The antibody Fv covered a patch of strands and adjoining loops on an ATP-binding protein from Bacteroidota, a surface rich in arginine, lysine and tyrosine. Every structure here was computed, and changes in binding reflect a prediction model's assessment of each interface, not measurement.

Target (possibly a single domain): MPNKMSLQFGASTENLPIIRHFVQTHLRPIVADSLKVNQITVAIEELCANSILHANKEDPEKELRLELRLQGHTLHIYLYDPAPPYDLHAYPQEPRLLRADTNRPGGFGIYLIRRLIDRIDIRRRKGGSSVYHLVKELAP

Starting antibody: VH: EVQLVQSGAEVKKPGSSVKVSCKASGYTFTDYMINWVRQAPGQGLEWMGEIDPNDGETFYAQKFQGRVTITADKSTSTAYMELSSLRSEDTAVYYCARESYRGTIYYGFDYWGQGTTVTVSS VL: DIQMTQSPSSLSASVGDRVTITCRISENIGGNLAWYQQKPGKAPKLLIYAASNLADGVPSRFSGSGSGTDFTLTISSLQPEDFATYYCQHDDDSSTTFGQGTKLEIK

In silico complex, binder last:
Amino acid sequence: MPNKMSLQFGASTENLPIIRHFVQTHLRPIVADSLKVNQITVAIEELCANSILHANKEDPEKELRLELRLQGHTLHIYLYDPAPPYDLHAYPQEPRLLRADTNRPGGFGIYLIRRLIDRIDIRRRKGGSSVYHLVKELAP
Amino acid sequence: EVQLVQSGAEVKKPGSSVKVSCKASGYTFTDYMINWVRQAPGQGLEWMGEIDPNDGETFYAQKFQGRVTITADKSTSTAYMELSSLRSEDTAVYYCARESYRGTIYYGFDYWGQGTTVTVSS
Amino acid sequence: DIQMTQSPSSLSASVGDRVTITCRISENIGGNLAWYQQKPGKAPKLLIYAASNLADGVPSRFSGSGSGTDFTLTISSLQPEDFATYYCQHDDDSSTTFGQGTKLEIK
């Protein structure tokens, strides 16, 4: 049976610990491997941090919603963002642009998310809002 | 297979309303937005609005603002479009269409309903 | 306001011909443009997305090109089943816009 859980929060980095707790609390009962729970949590936290900082400019009046849904062995993660998608095309697409001699490059967080998550789809909604849809297949 | 099946043809009088249904199957209904597009006889395609079935958020084309209402019922995987204060120029075929994405790339409408003919006459 | 102009509005061609249809857009939109085929009495069918990518199940004789303001749909060798009206489509944060259509008829 799919389990749907939702968290609403303002665009403030003060909410990142709350987001982390929410994700860990709902993943632990369904993901046996604690390392995988941490990896998914880091990916979600990074997504939320980028939306807070770059798309919403840390405006706490901008309200976001994170939703987790389990469908069979597939974890679906939705971030509802009142702003247009931040520009993922500004991230380097070539791994060599992230070589060790590059400190804290812009776009590192999105590259990390792509490594930890199986699929990322971005819906741009009219009126300027967006929905990030992350998909992670959980081991059987 | 993905399917969008619409309700049957309607004949309406000016000033009345029509409500067209669009039942989705073959995919997760809440993962894709639904759009409504109409086509008057001999004319091109005209976008009316969109809905995200996951949270019910809508956006309407300015031409139809105030006359169109788009809704979705997650339990039946069905979207609805209601157009009020009908006029003869609202005579058209009305389509629902699924809006699709692949990765970060925006697609147009990858699956369409069969269309619903609405005739407005006195 | 974004204006979209398809050309030609209609054309006649023979089976085997190479056919080109254009869509001109009043503002630079990058590559976010789709092409649809519509046969009489039928719903439109997606052919091309993101200017140049072939939709699933669409024959390889269809291709799209262009970016910015000028976009082209090409049918490399016209087949009898290609008689239809063709529409370009652009989407942005306030509307979805279709071109006026190009009717393709057999000679």

Residues are numbered sequentially along each chain. Initially, heavy CDR-H1 and CDR-H2 faced target R123 and R125, CDR-H3 lay along target D121 to R124, and light CDR-L3 helped surround target K126. Each design was built on and compared with the best so far, the incumbent.

## Design 1: light D91E/S95A

Light D91E/S95A was predicted to bind more tightly and became the incumbent. In CDR-L3, the longer E91 kept the salt bridge to target K126, while position 95 only grazed that lysine before and after. Heavy T30 gained a backbone hydrogen bond to target R123. Neither substitution could be credited alone.

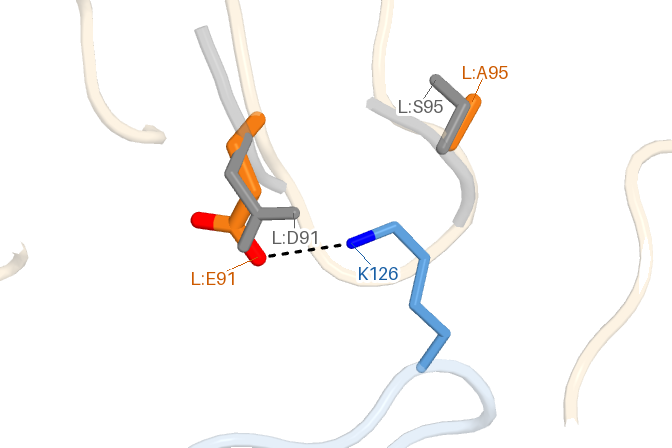
Light D91E/S95A near target K126, with old side chains gray, new ones orange and target residues blue. Only one of the repeated predictions is pictured each time, with dashes for its possible hydrogen bonds; only those that persist from model to model count as bonds in the text.

## Design 2: heavy F59I, light D92S

Heavy F59I with light D92S was strongly disfavored by the calculation. Heavy F59, in CDR-H2, had rested against target K126 and G127, and light D92 had made a backbone hydrogen bond to K126. The variant could not be placed reliably, leaving its contacts unknown.

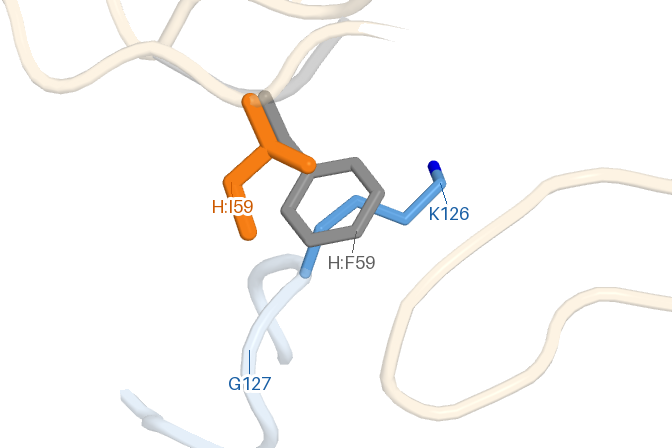
Heavy F59I with target K126 and G127.

## Design 3: heavy T104Q

Heavy T104Q left predicted affinity essentially unchanged and was not kept. This CDR-H3 threonine had only brushed target I122. Glutamine hydrogen-bonded to the backbone of target Y86 and L88 and lay against D87 and I122. Loss of the heavy T30 bond to target R123 may have offset these gains.

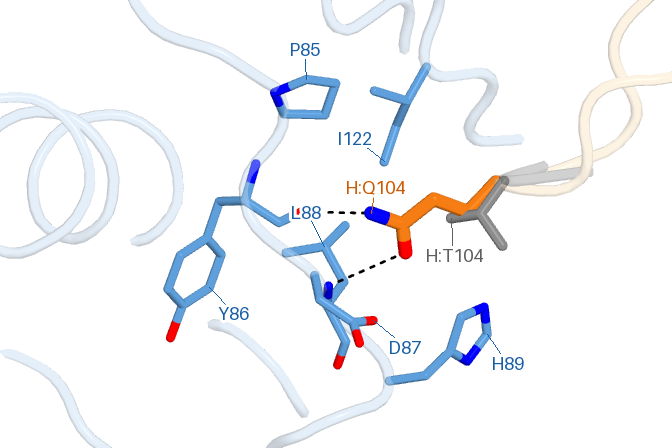
Heavy T104Q with target P85 to H89 and I122.

## Design 4: heavy D55N

With heavy D55N, the modelled interface deteriorated sharply. The CDR-H2 aspartate had formed salt bridges with target R65 and R125 and lain against Y80. Asparagine is similar in size but neutral, so lost charge may have contributed, although the model found no dependable binding arrangement to examine.

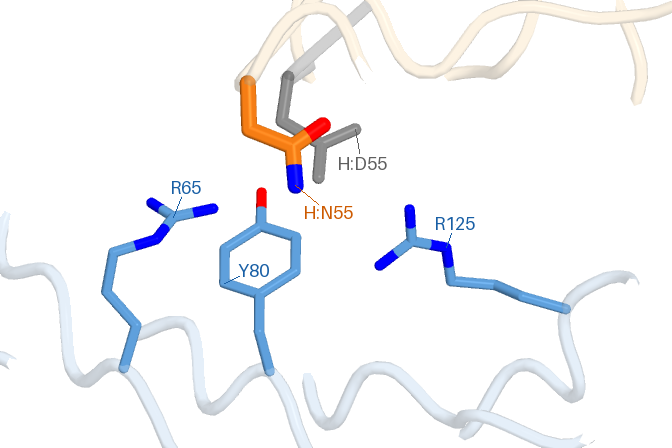
Heavy D55N with target R65, Y80 and R125.

## Design 5: heavy Y101T/G103I

Predicted affinity was much lower for heavy Y101T/G103I. Heavy Y101 had packed against target R123, which threonine scarcely reached. Heavy G103 had hydrogen-bonded through its backbone to target D121 and I122, whereas isoleucine made only glancing contacts. Light D92 also lost its bond to target K126. Either CDR-H3 substitution could have been responsible.

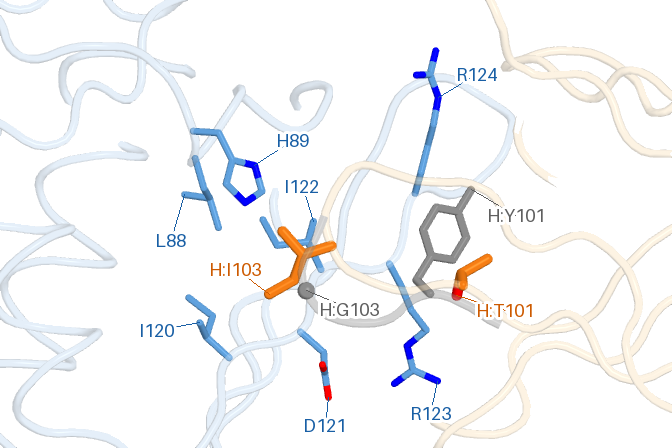
Heavy Y101T/G103I with target L88, H89 and I120 to R124.

## Design 6: heavy D31T/E50S

Heavy D31T/E50S was computed to be highly unfavorable. In CDR-H1, D31 had paired with target R119 and contacted R123 and H133. In CDR-H2, E50 had held target K126 through a salt bridge, packing and a bond to its backbone. Removing two acids from this basic surface plausibly hurt, but the resulting complex was too uncertain to interpret.

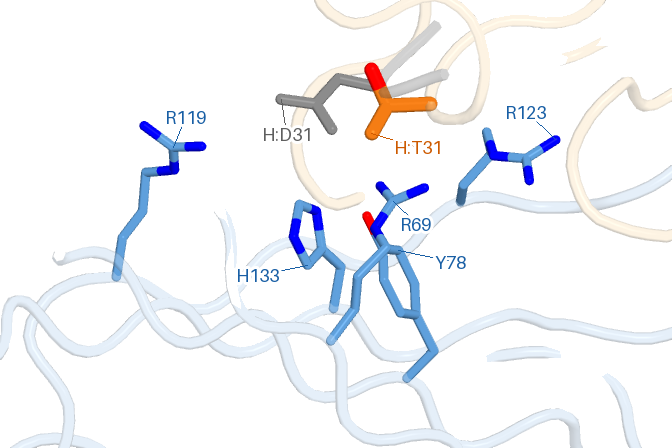
Heavy D31T with target R69, Y78, R119, R123 and H133.

## Design 7: heavy Y101W/T104Q

The modelled interface improved with heavy Y101W/T104Q, which became the incumbent. Tryptophan extended the packing from target R123 to R124, and glutamine again bonded to the backbone of target Y86 and L88. Elsewhere, heavy D31 exchanged its salt bridge to target R119 for a hydrogen bond to Y78, and heavy M33 gained contact with target R123.

Because T104Q alone had been neutral, the gain pointed to tryptophan, at least alongside glutamine. Its broad ring probably suited the long arginine side chains.

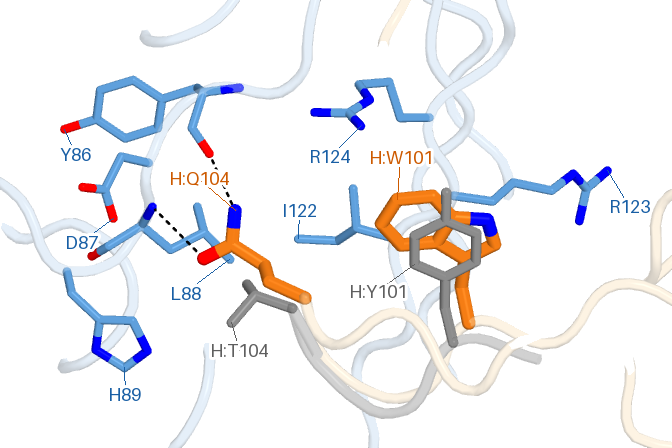
Heavy Y101W/T104Q with target Y86 to H89 and I122 to R124.

## Design 8: heavy N54S

Heavy N54S raised predicted affinity and was carried forward. The CDR-H2 asparagine had packed against and hydrogen-bonded to target Y80. Serine preserved both contacts and added a hydrogen bond to target R123, suggesting that a compact hydroxyl fitted well between the two.

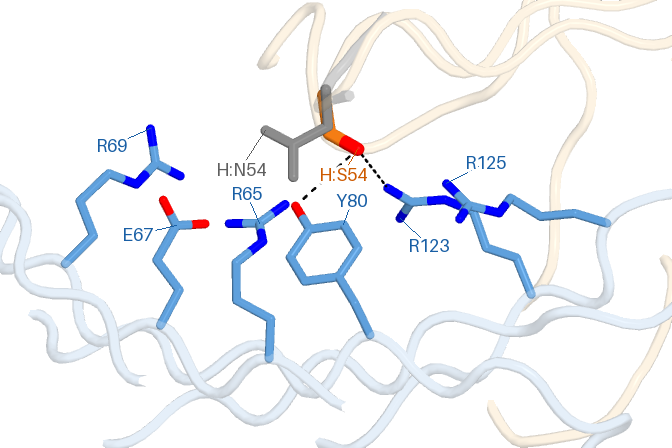
Heavy N54S among target residues including Y80, R123 and R125.

## Design 9: heavy S54Y/F59Y

The calculation was indifferent to heavy S54Y/F59Y, so the incumbent stayed. Heavy Y54 gave up serine's bonds to target Y80 and R123, instead bonding to E67 and lying against Y78 and V131. Heavy Y59 covered target K126 and G127 as phenylalanine had. One set of contacts apparently compensated for another.

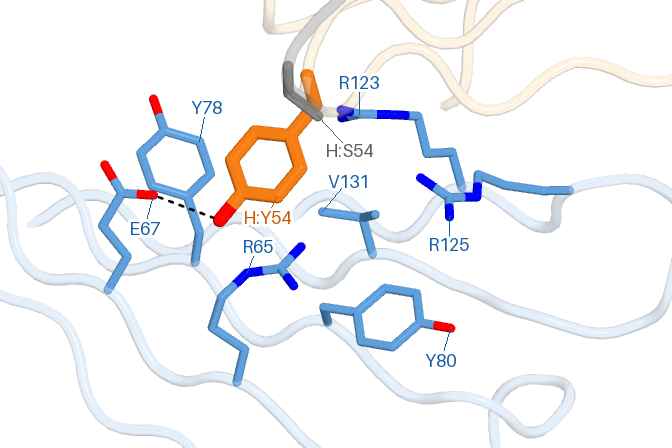
Heavy S54Y among target residues including E67, Y78, Y80, R123 and V131.

## Design 10: light A95W

Light A95W was predicted to bind far more weakly. Like alanine, tryptophan made only marginal contact with target K126. Heavy G103 lost a backbone bond to target I120, and light E91 lost a salt bridge that the incumbent made to target R124. Despite new CDR-H2 contacts with target R65 and R69, the bulky ring seemed to unsettle the fit indirectly.

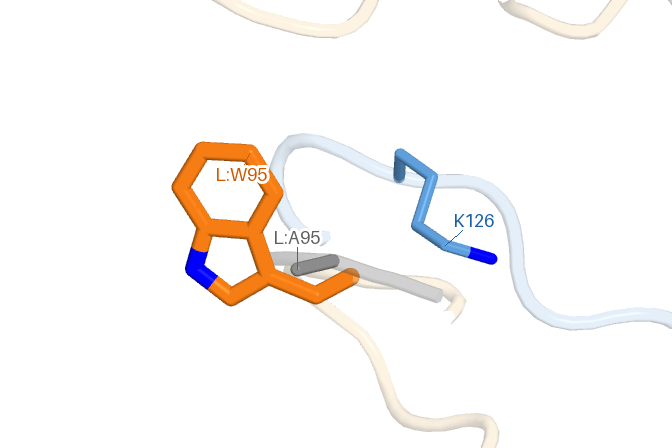
Light A95W near target K126.

## Design 11: heavy G103I, light E91D

Heavy G103I with light E91D lowered predicted affinity. Isoleucine retained backbone bonds to target D121 and I122 but lost the one to I120. The shorter light D91 reached target K126 but no longer R124. Glycine's flexibility and glutamate's reach may both have mattered, but this design could not separate them.

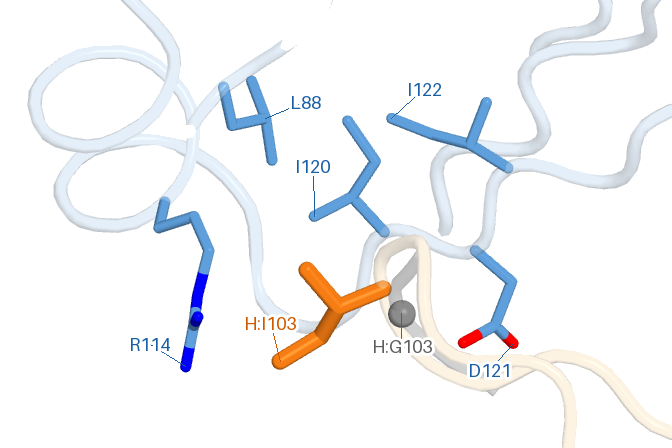
Heavy G103I with target L88, R114 and I120 to I122.

## Design 12: light D92E

Light D92E made no appreciable difference to the modelled interface and was set aside. Both acids bonded to target K126 through the backbone, an interaction that need not depend on side-chain length.

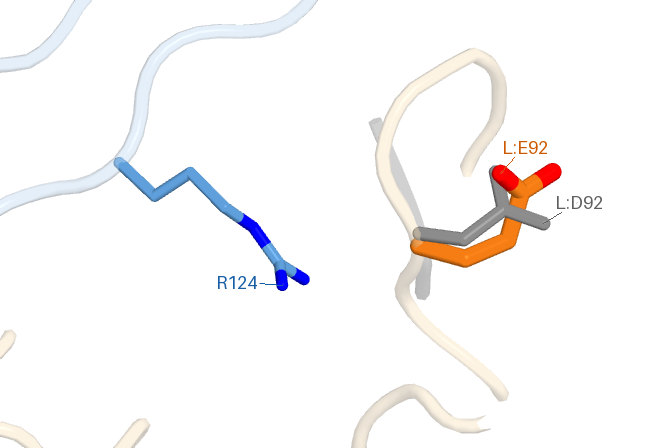
Light D92E near target R124.

## Design 13: heavy W101I

For heavy W101I, predicted affinity fell steeply. Tryptophan had spread across target I122, R123 and R124, which isoleucine only skimmed. Heavy G103 lost its bond to target I120, and light E91 and D92 lost theirs to target R124 and K126, respectively. Hydrophobicity alone seemed insufficient without a broad ring.

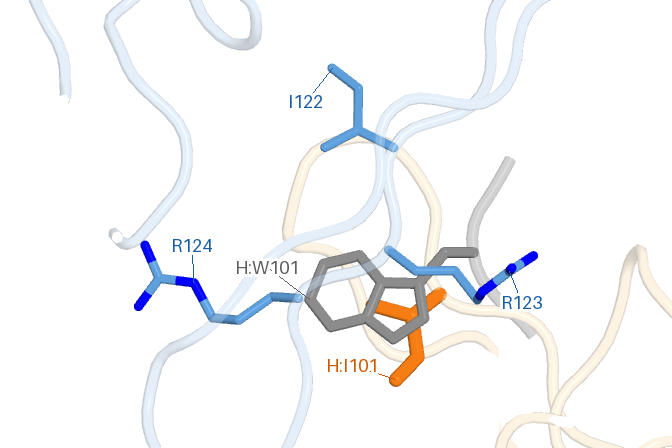
Heavy W101I with target I122, R123 and R124.

## Design 14: heavy M33N

The calculation heavily disfavored heavy M33N. This CDR-H1 methionine had packed against target R123 and R125, whereas the shorter, polar asparagine hardly met either. Arginines have hydrocarbon stems as well as charged tips, and a flexible nonpolar side chain probably complemented them better.

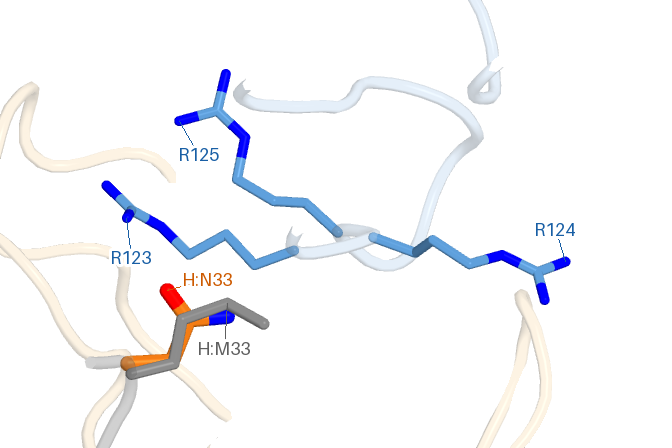
Heavy M33N with target R123, R124 and R125.

## Design 15: light D92N

Light D92N was predicted to bind about as tightly as the incumbent, which was retained. The backbone bond to target K126 persisted, so charge appeared dispensable here. This cast suspicion on heavy F59I in design 2, although serine at light 92 was never tested alone.

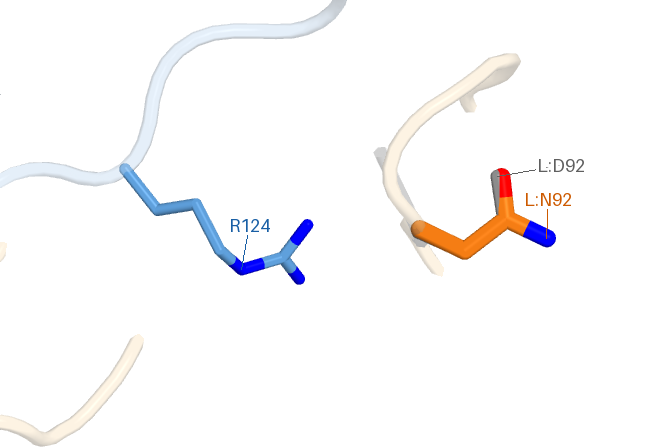
Light D92N near target R124.

## Design 16: heavy D55S

Heavy D55S was computed to be unfavorable. Serine replaced the salt bridge to target R125 with a hydrogen bond and lost the packing against Y80. Heavy S54 also lost its bond to that tyrosine. Both neutral replacements thus pointed to a need for negative charge, though the contacts did not explain why asparagine fared worse than serine.

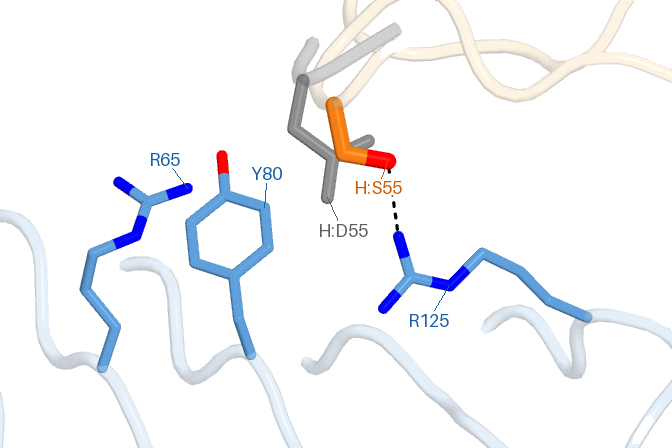
Heavy D55S with target R65, Y80 and R125.

## The resulting antibody

Design 8 was the best overall, combining heavy N54S/Y101W/T104Q with light D91E/S95A. Its interface was confidently modelled, and it was predicted to bind far more tightly than the starting antibody.

Final sequence: VH: EVQLVQSGAEVKKPGSSVKVSCKASGYTFTDYMINWVRQAPGQGLEWMGEIDPSDGETFYAQKFQGRVTITADKSTSTAYMELSSLRSEDTAVYYCARESWRGQIYYGFDYWGQGTTVTVSS VL: DIQMTQSPSSLSASVGDRVTITCRISENIGGNLAWYQQKPGKAPKLLIYAASNLADGVPSRFSGSGSGTDFTLTISSLQPEDFATYYCQHEDDSATTFGQGTKLEIK

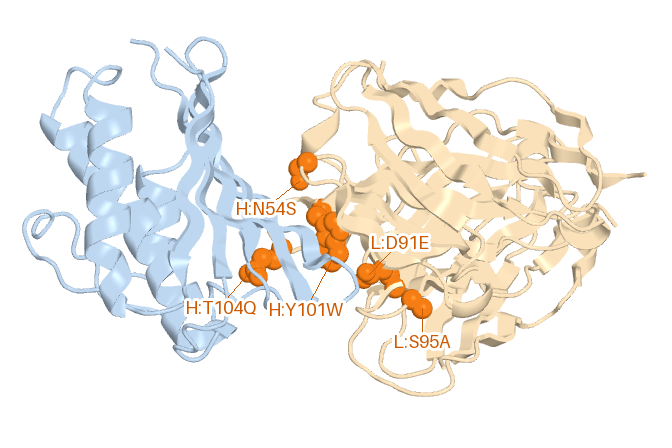
The final complex, with the target pale blue, the antibody pale orange and side chains that differ from the start as orange spheres.

## What the target wants

The predictions favored acids around the basic stretch from target R123 to K126. Heavy D55 paired with target R125, heavy D52 with R123 and R125, heavy E50 with K126, and light E91 with R124 and K126. Among these, only heavy D55 was tested alone.

The same stretch appeared to need close packing, best supplied by tryptophan at heavy 101 and methionine at heavy 33, with an aromatic ring at heavy 59 probably useful. Serine was favored over asparagine at heavy 54. Glycine at heavy 103 bonded along target I120 to I122, while heavy Q104 reached the neighboring loop without a demonstrated benefit of its own. Light 92 tolerated aspartate, glutamate or asparagine.

The calculations argued against neutralizing heavy 55, shrinking heavy 101, putting a short polar residue at heavy 33 or placing tryptophan at light 95. Less conclusively, they also disfavored isoleucine at heavy 59 or 103 and the joint removal of the acids at heavy 31 and 50.